Designing a nanobody against a Helicobacter pullorum SoFic-like protein

The target is an adenylyltransferase SoFic-like C-terminal domain-containing protein from Helicobacter pullorum, possibly just one domain of it: MHDDTIALITFYSIKKMLESLSNKDIKEAMNNYSETLKDNTKIYSKDLIDTLFAYPYTKIESLEKTLQITRQTSSKYLKICEELKLLECVNVQKKEILYQCKAF

The starting binder is a 119-residue nanobody: QVQLVESGGGLVQPGGSLRLSCAASGSIDNLLSVGWYRQAPGEQRESVASMIDDDFITYADSVKGRFTISRDNAKNTVALQMNSLKPEDTAVYYCHAELDDDYGDEDYWGQGTQVTVSS

Computed backbone of the complex, before any changes:
């Protein structure tokens, strides 16, 4: 199976999963993530939470653009979220690091 | 490439203390995280302590309050102070570093140092 075909199939599966979640479920997960980051870290922001939940995947570049931070800071934020069990690293392509909210 | 060398392991009685040290050689300018893992015979390797950018430190529940991770950036060393040691802390302890590689493929491990807590 070609890498492009695998990526499209994976994206569709995750999009389908996100569509099965109710707006109430998503809001509750966002609140839980927000409280976890507030209680355990110094990195919380609404923009961070909004970015994590905006798409099926979050890339290092996603946080760079949305939060206007360095790549090193973006990598740090995503690693902190992974250590808190809020995200998991999903490496769909060899040269791309992808994260996904565990609530999905 | 980075090389990690642990030291400070040994045999200690229950209630005793040990201080592990990990010296890094090579370039660590893009260091994302450092930490300590341990593995007892027949068990999976588990995280003991992790530090991201000096600001975010996590510990395994079993070692909270007894172990302290610290870092000396000037000497490129990471230490694990282990107090109130218990027989269940017996394991090989590994220094671990993850570099901020855009592709997430560069985890570095030390060779390990044995810690034995005998009752």
């Amino acid at each position: 199976m070609h890498d492009d075909t695998i990526a499209l199939i994976t994206f569709y599966s995750i999009k389908k999963m996100l569509e099965s979640l109710s707006n109430k479920d998503i809001k509750e997960a966002m609140n839980n993530y927000s409280e976890t980051l507030k209680d355990n870290t110094k990195i919380y922001s609404k923009d961070l939470i909004d970015t994590l939940f905006a798409y099926p995947y979050t890339k290092i570049e996603s946080l760079e653009k949305t939060l206007q931070i360095t790549r090193q800071t973006s990598s740090k934020y995503l690693k902190i979220c992974e250590e808190l069990k809020l995200l998991e690293c999903v490496n769909v392509q060899k040269k791309e690091i992808l994260y996904q909210c565990k609530a999905f | 490439q980075v090389q990690l060398v642990e030291s400070g392991g040994g045999l200690v009685q229950p209630g005793g203390s040990l201080r592990l040290s990990c010296a890094a050689s090579g370039s660590i300018d893009n260091l994302l995280s450092v930490g300590w893992y341990r593995q007892a015979p027949g068990e999976q390797r588990e995280s003991v302590a992790s530090m991201i950018d000096d600001d975010f430190i996590t510990y395994a529940d079993s070692v909270k309050g007894r172990f302290t991770i610290s870092r000396d950036n000037a000497k490129n060393t990471v230490a694990l102070q282990m107090n109130s040691l218990k027989p269940e802390d017996t394991a090989v302890y590994y220094c671990h570093a993850e570099l901020d590689d855009d592709y997430g493929d560069e985890d570095y491990w030390g060779q390990g140092t044995q810690v034995t807590v005998s009752s």

The site is mostly helical. It mixes charged and polar target residues (Glu61, Glu64, Arg71, Gln72, Ser75, Lys76, Lys79, Glu83) with hydrophobic ones (Ile60, Ile80, Leu84), and takes in the loop residues Thr41, Lys95 and Ile97. The nanobody's binding loops are CDR1, CDR2 and CDR3, and its numbering is sequential, with no antibody scheme applied.

All structures and binding outcomes here are computed predictions, not measurements. Each step makes a swap in the running best, initially the starting nanobody, which has no reliably predicted position on the target.

Step 1. What does Gly104Ile do in the binder's CDR3? Result: the prediction is essentially unchanged. Isoleucine adds a branched hydrophobic side chain and restricts the backbone where glycine leaves it flexible. Neither version settles convincingly on the target, so there are no contacts to interpret, and the starting design stays.

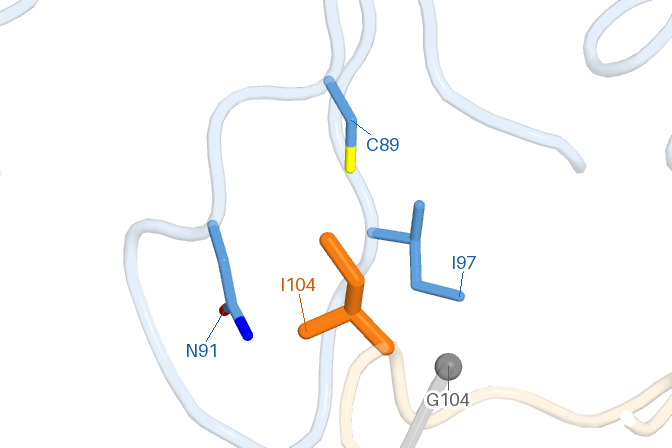
Gly104Ile, with the old residue in gray, the new side chain in orange and target residues Cys89, Asn91 and Ile97 in blue. Dashes in these pictures mark polar contacts in a single prediction; some don't hold up in repeat predictions, and the text doesn't count them.

Step 2. How does Tyr103Ser fare, one position earlier in CDR3? Result: it comes out about level in the prediction and is dropped. A large aromatic ring gives way to a small polar group, but placement remains uncertain with either, so this says little about what the position needs.

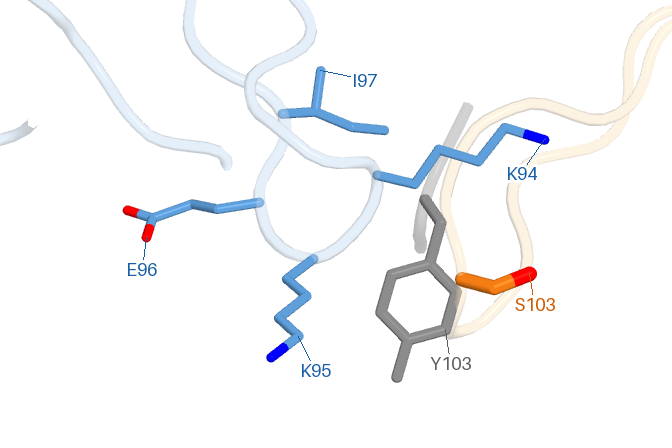
Tyr103Ser, shown with target residues Lys94, Lys95, Glu96 and Ile97.

Step 3. What about Phe56Leu in CDR2? Result: predicted binding hardly moves. Leucine keeps the position hydrophobic while giving up the flat ring. The nanobody still lacks a dependable binding arrangement, and Phe56 stays.

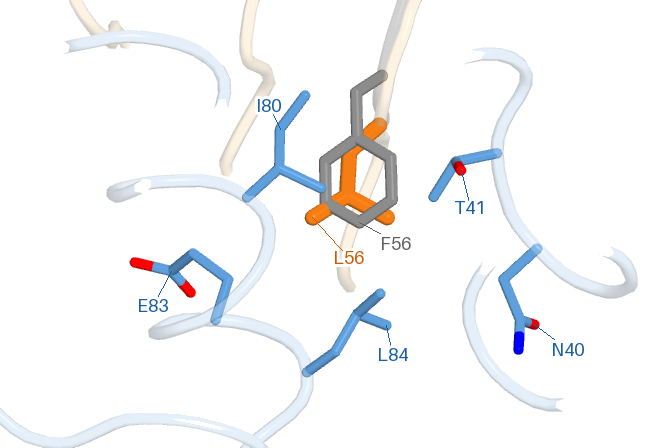
Phe56Leu, shown with target residues Asn40, Thr41, Ile80, Glu83 and Leu84.

Step 4. What happens with Asp105Leu in CDR3? Result: the modelled interface improves. With aspartate the nanobody has no trustworthy placement; with leucine it takes up a position in which Leu105 rests against the target's Ile97. A carboxylate is costly to pull out of water beside a hydrocarbon side chain, whereas leucine suits such a neighbour, so this pairing plausibly anchors the loop. The swap joins the running best.

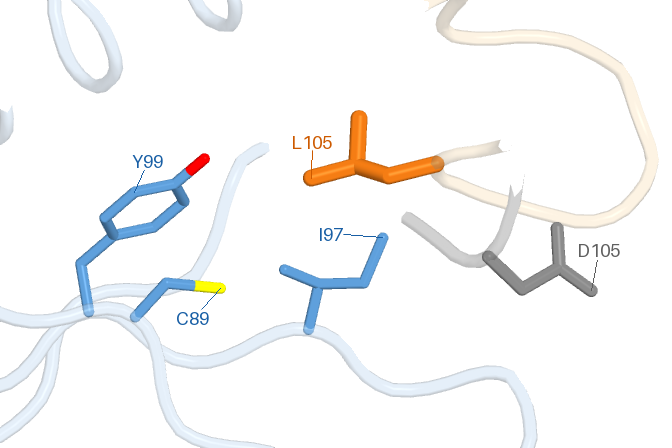
Asp105Leu, with the earlier binder superimposed and target residues Cys89, Ile97 and Tyr99 drawn.

Step 5. What is the effect of Ile52Val, which shortens a CDR2 side chain by one carbon? Result: it is predicted to boost binding. Isoleucine lies against the target's Lys76, Lys79, Ile80 and Glu83, while valine here reaches only Lys79 and Ile80. Elsewhere, the binder's Asp55 gains a salt bridge with target Lys76, and its Asn30 loses a hydrogen bond to target Gln72. The smaller side chain may let CDR2 settle so that the opposite charges can pair. Val52 is carried forward.

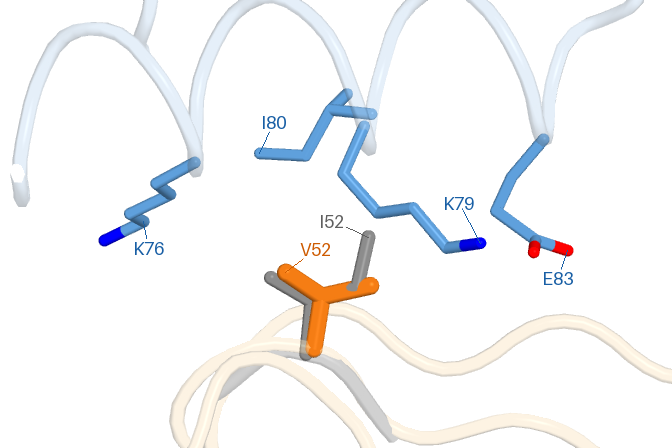
Ile52Val, shown with target residues Lys76, Lys79, Ile80 and Glu83.

Step 6. How does CDR1 respond to Asn30Tyr? Result: the variant comes out ahead in the prediction. Asparagine only grazes the target's Gln72, whereas tyrosine packs against it, probably because a broad ring gives the glutamine more surface to lie on. In CDR3, the binder's Leu105 picks up target Ile60, while its Asp100 stops packing against target Ser75. Tyr30 becomes part of the running best.

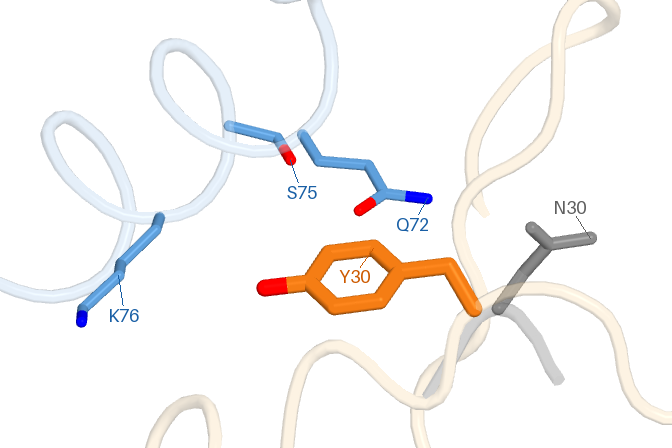
Asn30Tyr, shown with target residues Gln72, Ser75 and Lys76.

Step 7. What does Asp100Leu do in CDR3? Result: the modelled interface is about as good as before. Aspartate packs against the target's Arg71, forms a salt bridge with it and hydrogen-bonds to Ser75. Leucine gives up the polar links and leans on Arg71 and Gln72. The binder's Glu98 also meets target Lys79, while its Leu105 loses target Ile60. The gains and losses appear to cancel, and Asp100 stays.

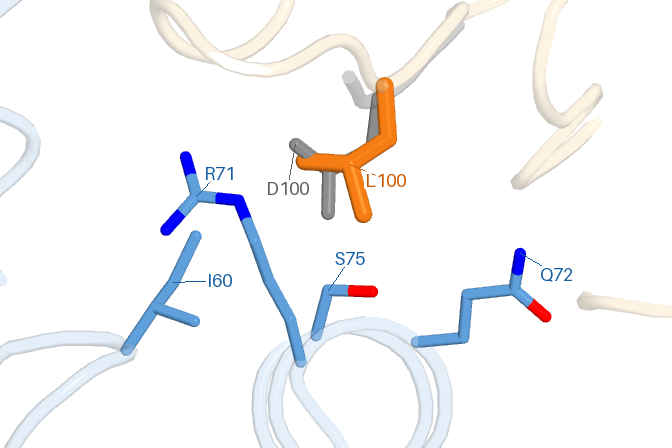
Asp100Leu, shown with target residues Ile60, Arg71, Gln72 and Ser75.

Step 8. And Ser33Tyr, in CDR1? Result: predicted binding stays about the same. Serine just brushes the target's Lys79, while tyrosine spreads across Lys79 and Glu83. Those long, charged side chains may be as well off in water as under a ring, so extra contact need not help. Ser33 remains.

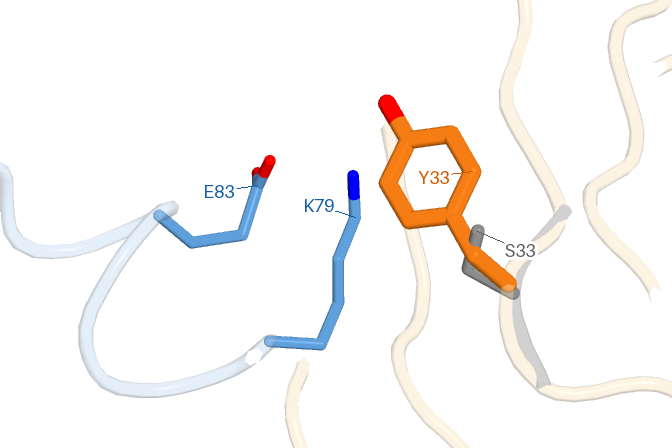
Ser33Tyr, shown with target residues Lys79 and Glu83.

Step 9. What does Gly104Ile do now that the running best carries Leu105, Val52 and Tyr30? Result: this time it is predicted to boost binding. Its own contacts do not explain why: glycine skims the target's Arg71 and Lys95, and isoleucine skims only Lys95. Around it, however, the binder's Asp29 gains a salt bridge with target Arg71, Asp100 gains a backbone hydrogen bond to the same arginine, and Tyr103 reaches target Ile60. The binder's Leu32 loses its packing against target Lys76.

Isoleucine may hold CDR3 in a shape that presents its neighbours better, an effect that could have gone unseen in step 1 without a settled placement. Ile104 is kept.

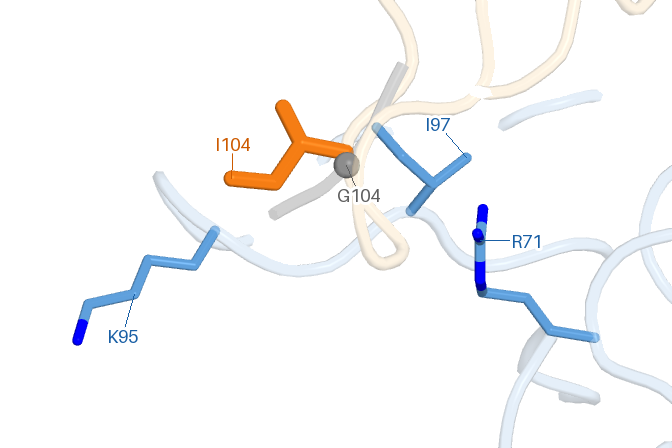
Gly104Ile, shown with target residues Arg71, Lys95 and Ile97.

Step 10. How does Tyr103Lys fare in CDR3? Result: the modelled interface deteriorates. Tyrosine sits against the target's Ile60, Glu61, Glu64 and Arg71 and hydrogen-bonds to Glu64. Lysine might be expected to pair with those glutamates, but it makes only glancing contact with Arg71. That arginine also loses its salt bridge with the binder's Asp29 and its backbone hydrogen bond with Asp100. A flexible, charged chain seems a poor substitute for the ring, and Tyr103 stays.

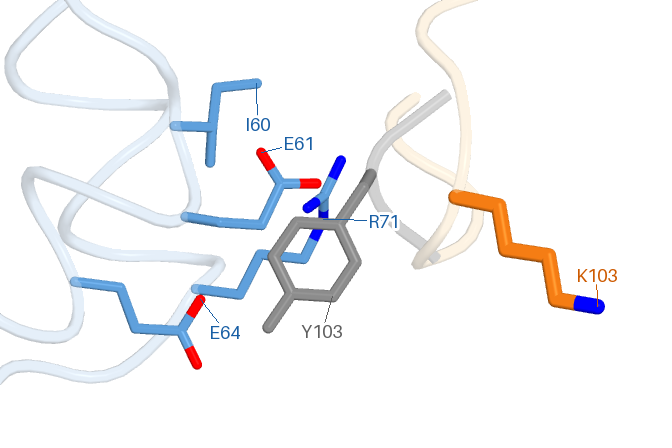
Tyr103Lys, shown with target residues Ile60, Glu61, Glu64 and Arg71.

Step 11. What does Ser33Tyr do with Ile104 in place? Result: it again finishes about level in the prediction. Tyrosine once more turns a faint touch on the target's Lys79 into packing against Lys79 and Glu83, and the binder's Leu32 regains target Lys76. Covering this charged surface appears to bring little in either background, so the running best is unchanged.

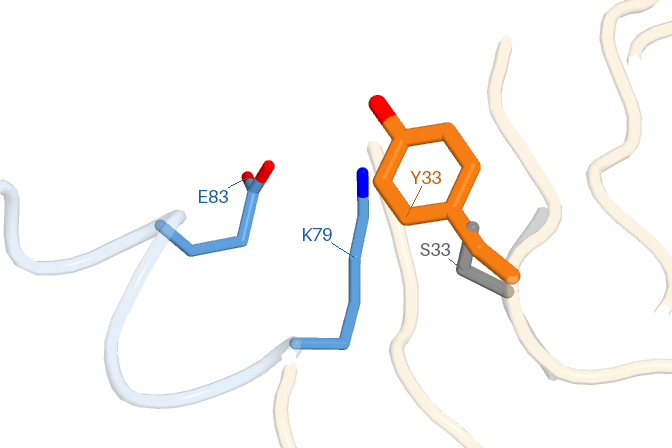
Ser33Tyr in the Ile104 background, shown with target residues Lys79 and Glu83.

Step 12. What about Tyr103Ile, a branched hydrocarbon at this CDR3 position? Result: it is predicted to diminish binding. The tyrosine's broad packing and its hydrogen bond to the target's Glu64 disappear, leaving isoleucine at the fringes of Arg71, Lys95 and Ile97. The binder's Asp102 now packs against target Arg71, but the Asp29 salt bridge and Asp100 backbone hydrogen bond are lost, just as with lysine. This suggests that the ring both covers its own patch and helps hold Arg71 for other partners. Tyr103 is retained.

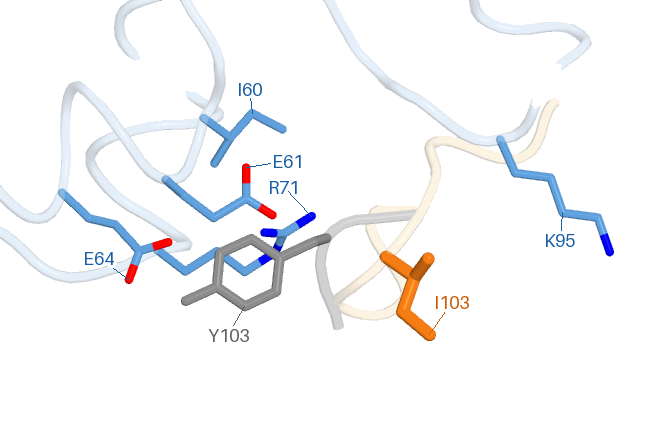
Tyr103Ile, shown with target residues Ile60, Glu61, Glu64, Arg71 and Lys95.

Step 13. What happens when Asp100Asn removes a CDR3 charge but keeps the shape? Result: the prediction shows little difference. Aspartate engages the target's Arg71 through a salt bridge and a backbone hydrogen bond, and also hydrogen-bonds to Ser75. Asparagine loses the salt bridge and the close packing but hydrogen-bonds to both residues. The binder's Asp102 adds a backbone hydrogen bond to target Arg71, and its Leu32 packs against target Lys76. The charge looks dispensable, but with no predicted gain the swap is dropped.

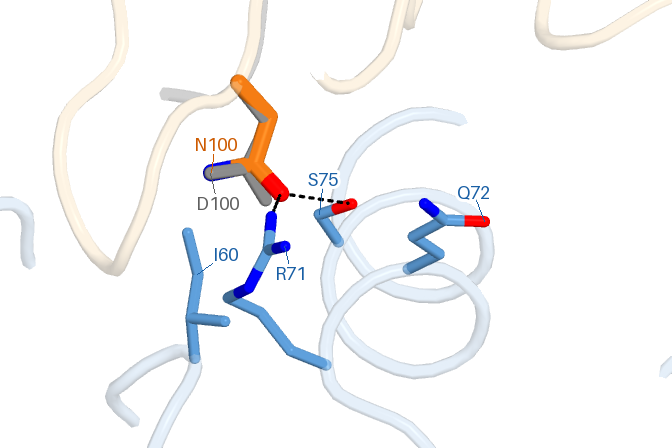
Asp100Asn, shown with target residues Ile60, Arg71, Gln72 and Ser75.

Step 14. How does Asp100Leu fare in the Ile104 background? Result: it comes out neither ahead nor behind in the prediction. All of the aspartate's polar links to the target's Arg71 and Ser75 go, and leucine simply rests on Arg71. The binder's Asp102 and Leu32 gain the same contacts as in step 13, which may compensate. Charged, neutral polar and hydrophobic side chains all seem tolerated here, and Asp100 stays.

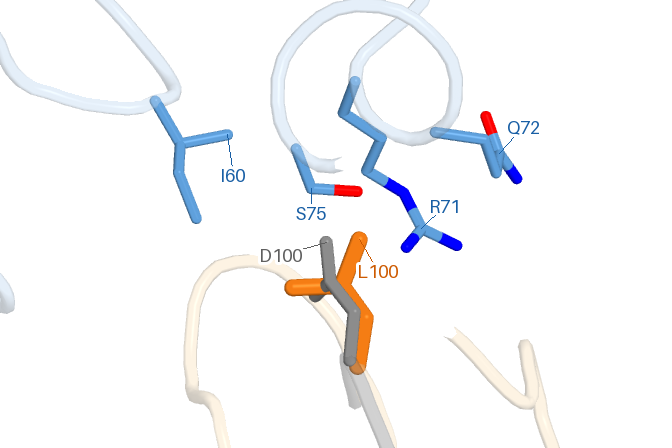
Asp100Leu in the Ile104 background, shown with target residues Ile60, Arg71, Gln72 and Ser75.

Step 15. What is the effect of Tyr30Asp in CDR1? Result: the variant comes out behind in the prediction. The ring's packing against the target's Gln72 is replaced by a salt bridge to Arg71. But the binder's Asp29 loses its own salt bridge to that arginine, so Arg71 merely changes partners, and Leu105 slips off target Ile60. Both aspartate and asparagine do less well than tyrosine here, which points to a preference for a large packing surface. Tyr30 remains.

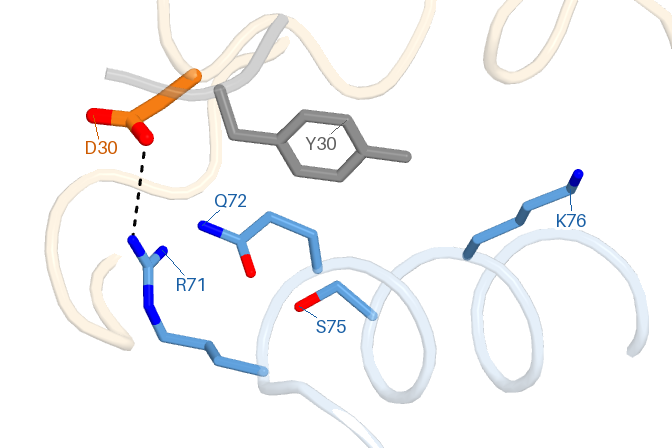
Tyr30Asp, shown with target residues Arg71, Gln72, Ser75 and Lys76.

Step 16. What does Ser33Thr, an added methyl group in CDR1, do? Result: the modelled interface holds steady. Threonine, like serine, scarcely reaches the target's Lys79, although the binder's Phe56 picks up target Glu83. With small and large side chains performing alike, position 33 seems to carry little of the interface. The swap is not kept.

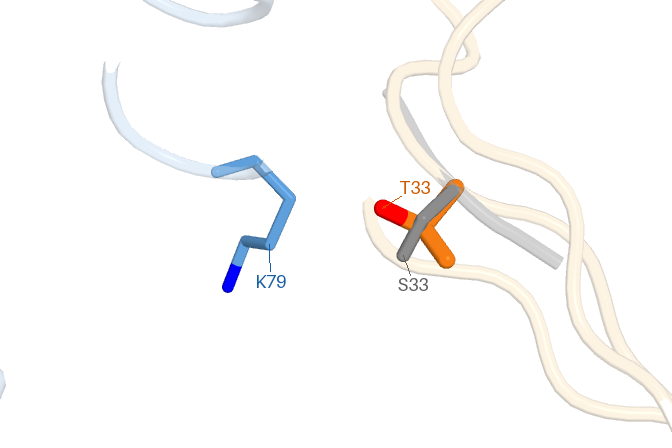
Ser33Thr, shown with target residue Lys79.

Step 17. How does CDR2 respond to Phe56Ile? Result: the swap is predicted to diminish binding. Phenylalanine spans the target's Thr41, Ile80 and Leu84, while isoleucine keeps Thr41 and Ile80 but falls short of Leu84. The binder's Val52 loses contact with target Lys76 as its Leu32 gains it. The ring's reach across this largely hydrophobic patch probably matters. Leucine made no difference in step 3, but that nanobody had no settled placement to lose. Phe56 stays.

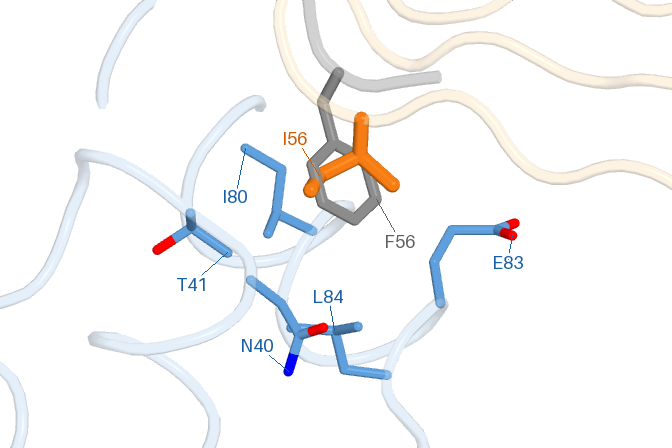
Phe56Ile, shown with target residues Asn40, Thr41, Ile80, Glu83 and Leu84.

The best design overall is the one from step 9, carrying Asn30Tyr, Ile52Val, Gly104Ile and Asp105Leu. It comes out far ahead of the starting nanobody in the prediction, although confidence in its modelled interface is only moderate.

Its sequence is: QVQLVESGGGLVQPGGSLRLSCAASGSIDYLLSVGWYRQAPGEQRESVASMVDDDFITYADSVKGRFTISRDNAKNTVALQMNSLKPEDTAVYYCHAELDDDYILEDYWGQGTQVTVSS

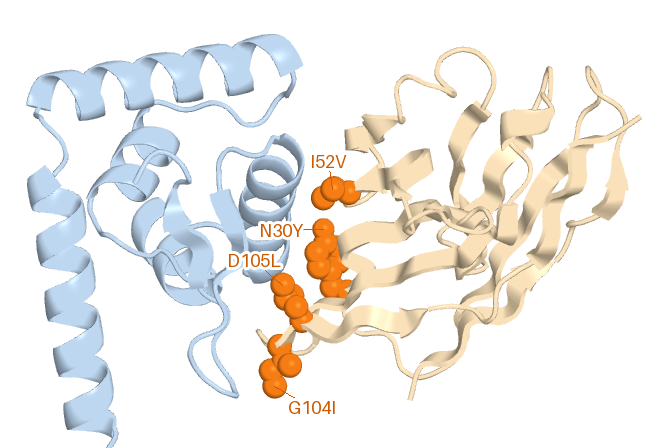
The whole final complex, with the target in pale blue, the binder in pale orange and the side chains that differ from the start as orange spheres.

So what does this target want from a binder? The predictions favor hydrophobic and aromatic packing on either side of a positively charged helix face. On one side, the binder's Leu105 meets target Ile60 and Ile97, while Tyr103 covers target Ile60, Glu61, Glu64 and Arg71 and hydrogen-bonds to Glu64. Isoleucine is preferred to glycine at binder position 104, probably for loop shape. On the other side, the binder's Phe56 reaches across target Thr41, Ile80 and Leu84. Along the helix, the predictions favor a compact valine at binder position 52, against target Lys76, Lys79 and Ile80, and a tyrosine at 30, against target Gln72.

Acidic binder residues match the helix's charges in the model: Asp29 and Asp100 pair with target Arg71, Asp53 and Asp55 with Lys76, and Glu98 with Lys79. Of these only Asp100 is varied, and it appears replaceable. Binder position 33 is similarly tolerant, with no predicted reward for added bulk.

The predictions argue against aspartate at binder position 105, against small polar or acidic residues at 30, and against trading the rings for lysine or isoleucine at 103 or isoleucine at 56.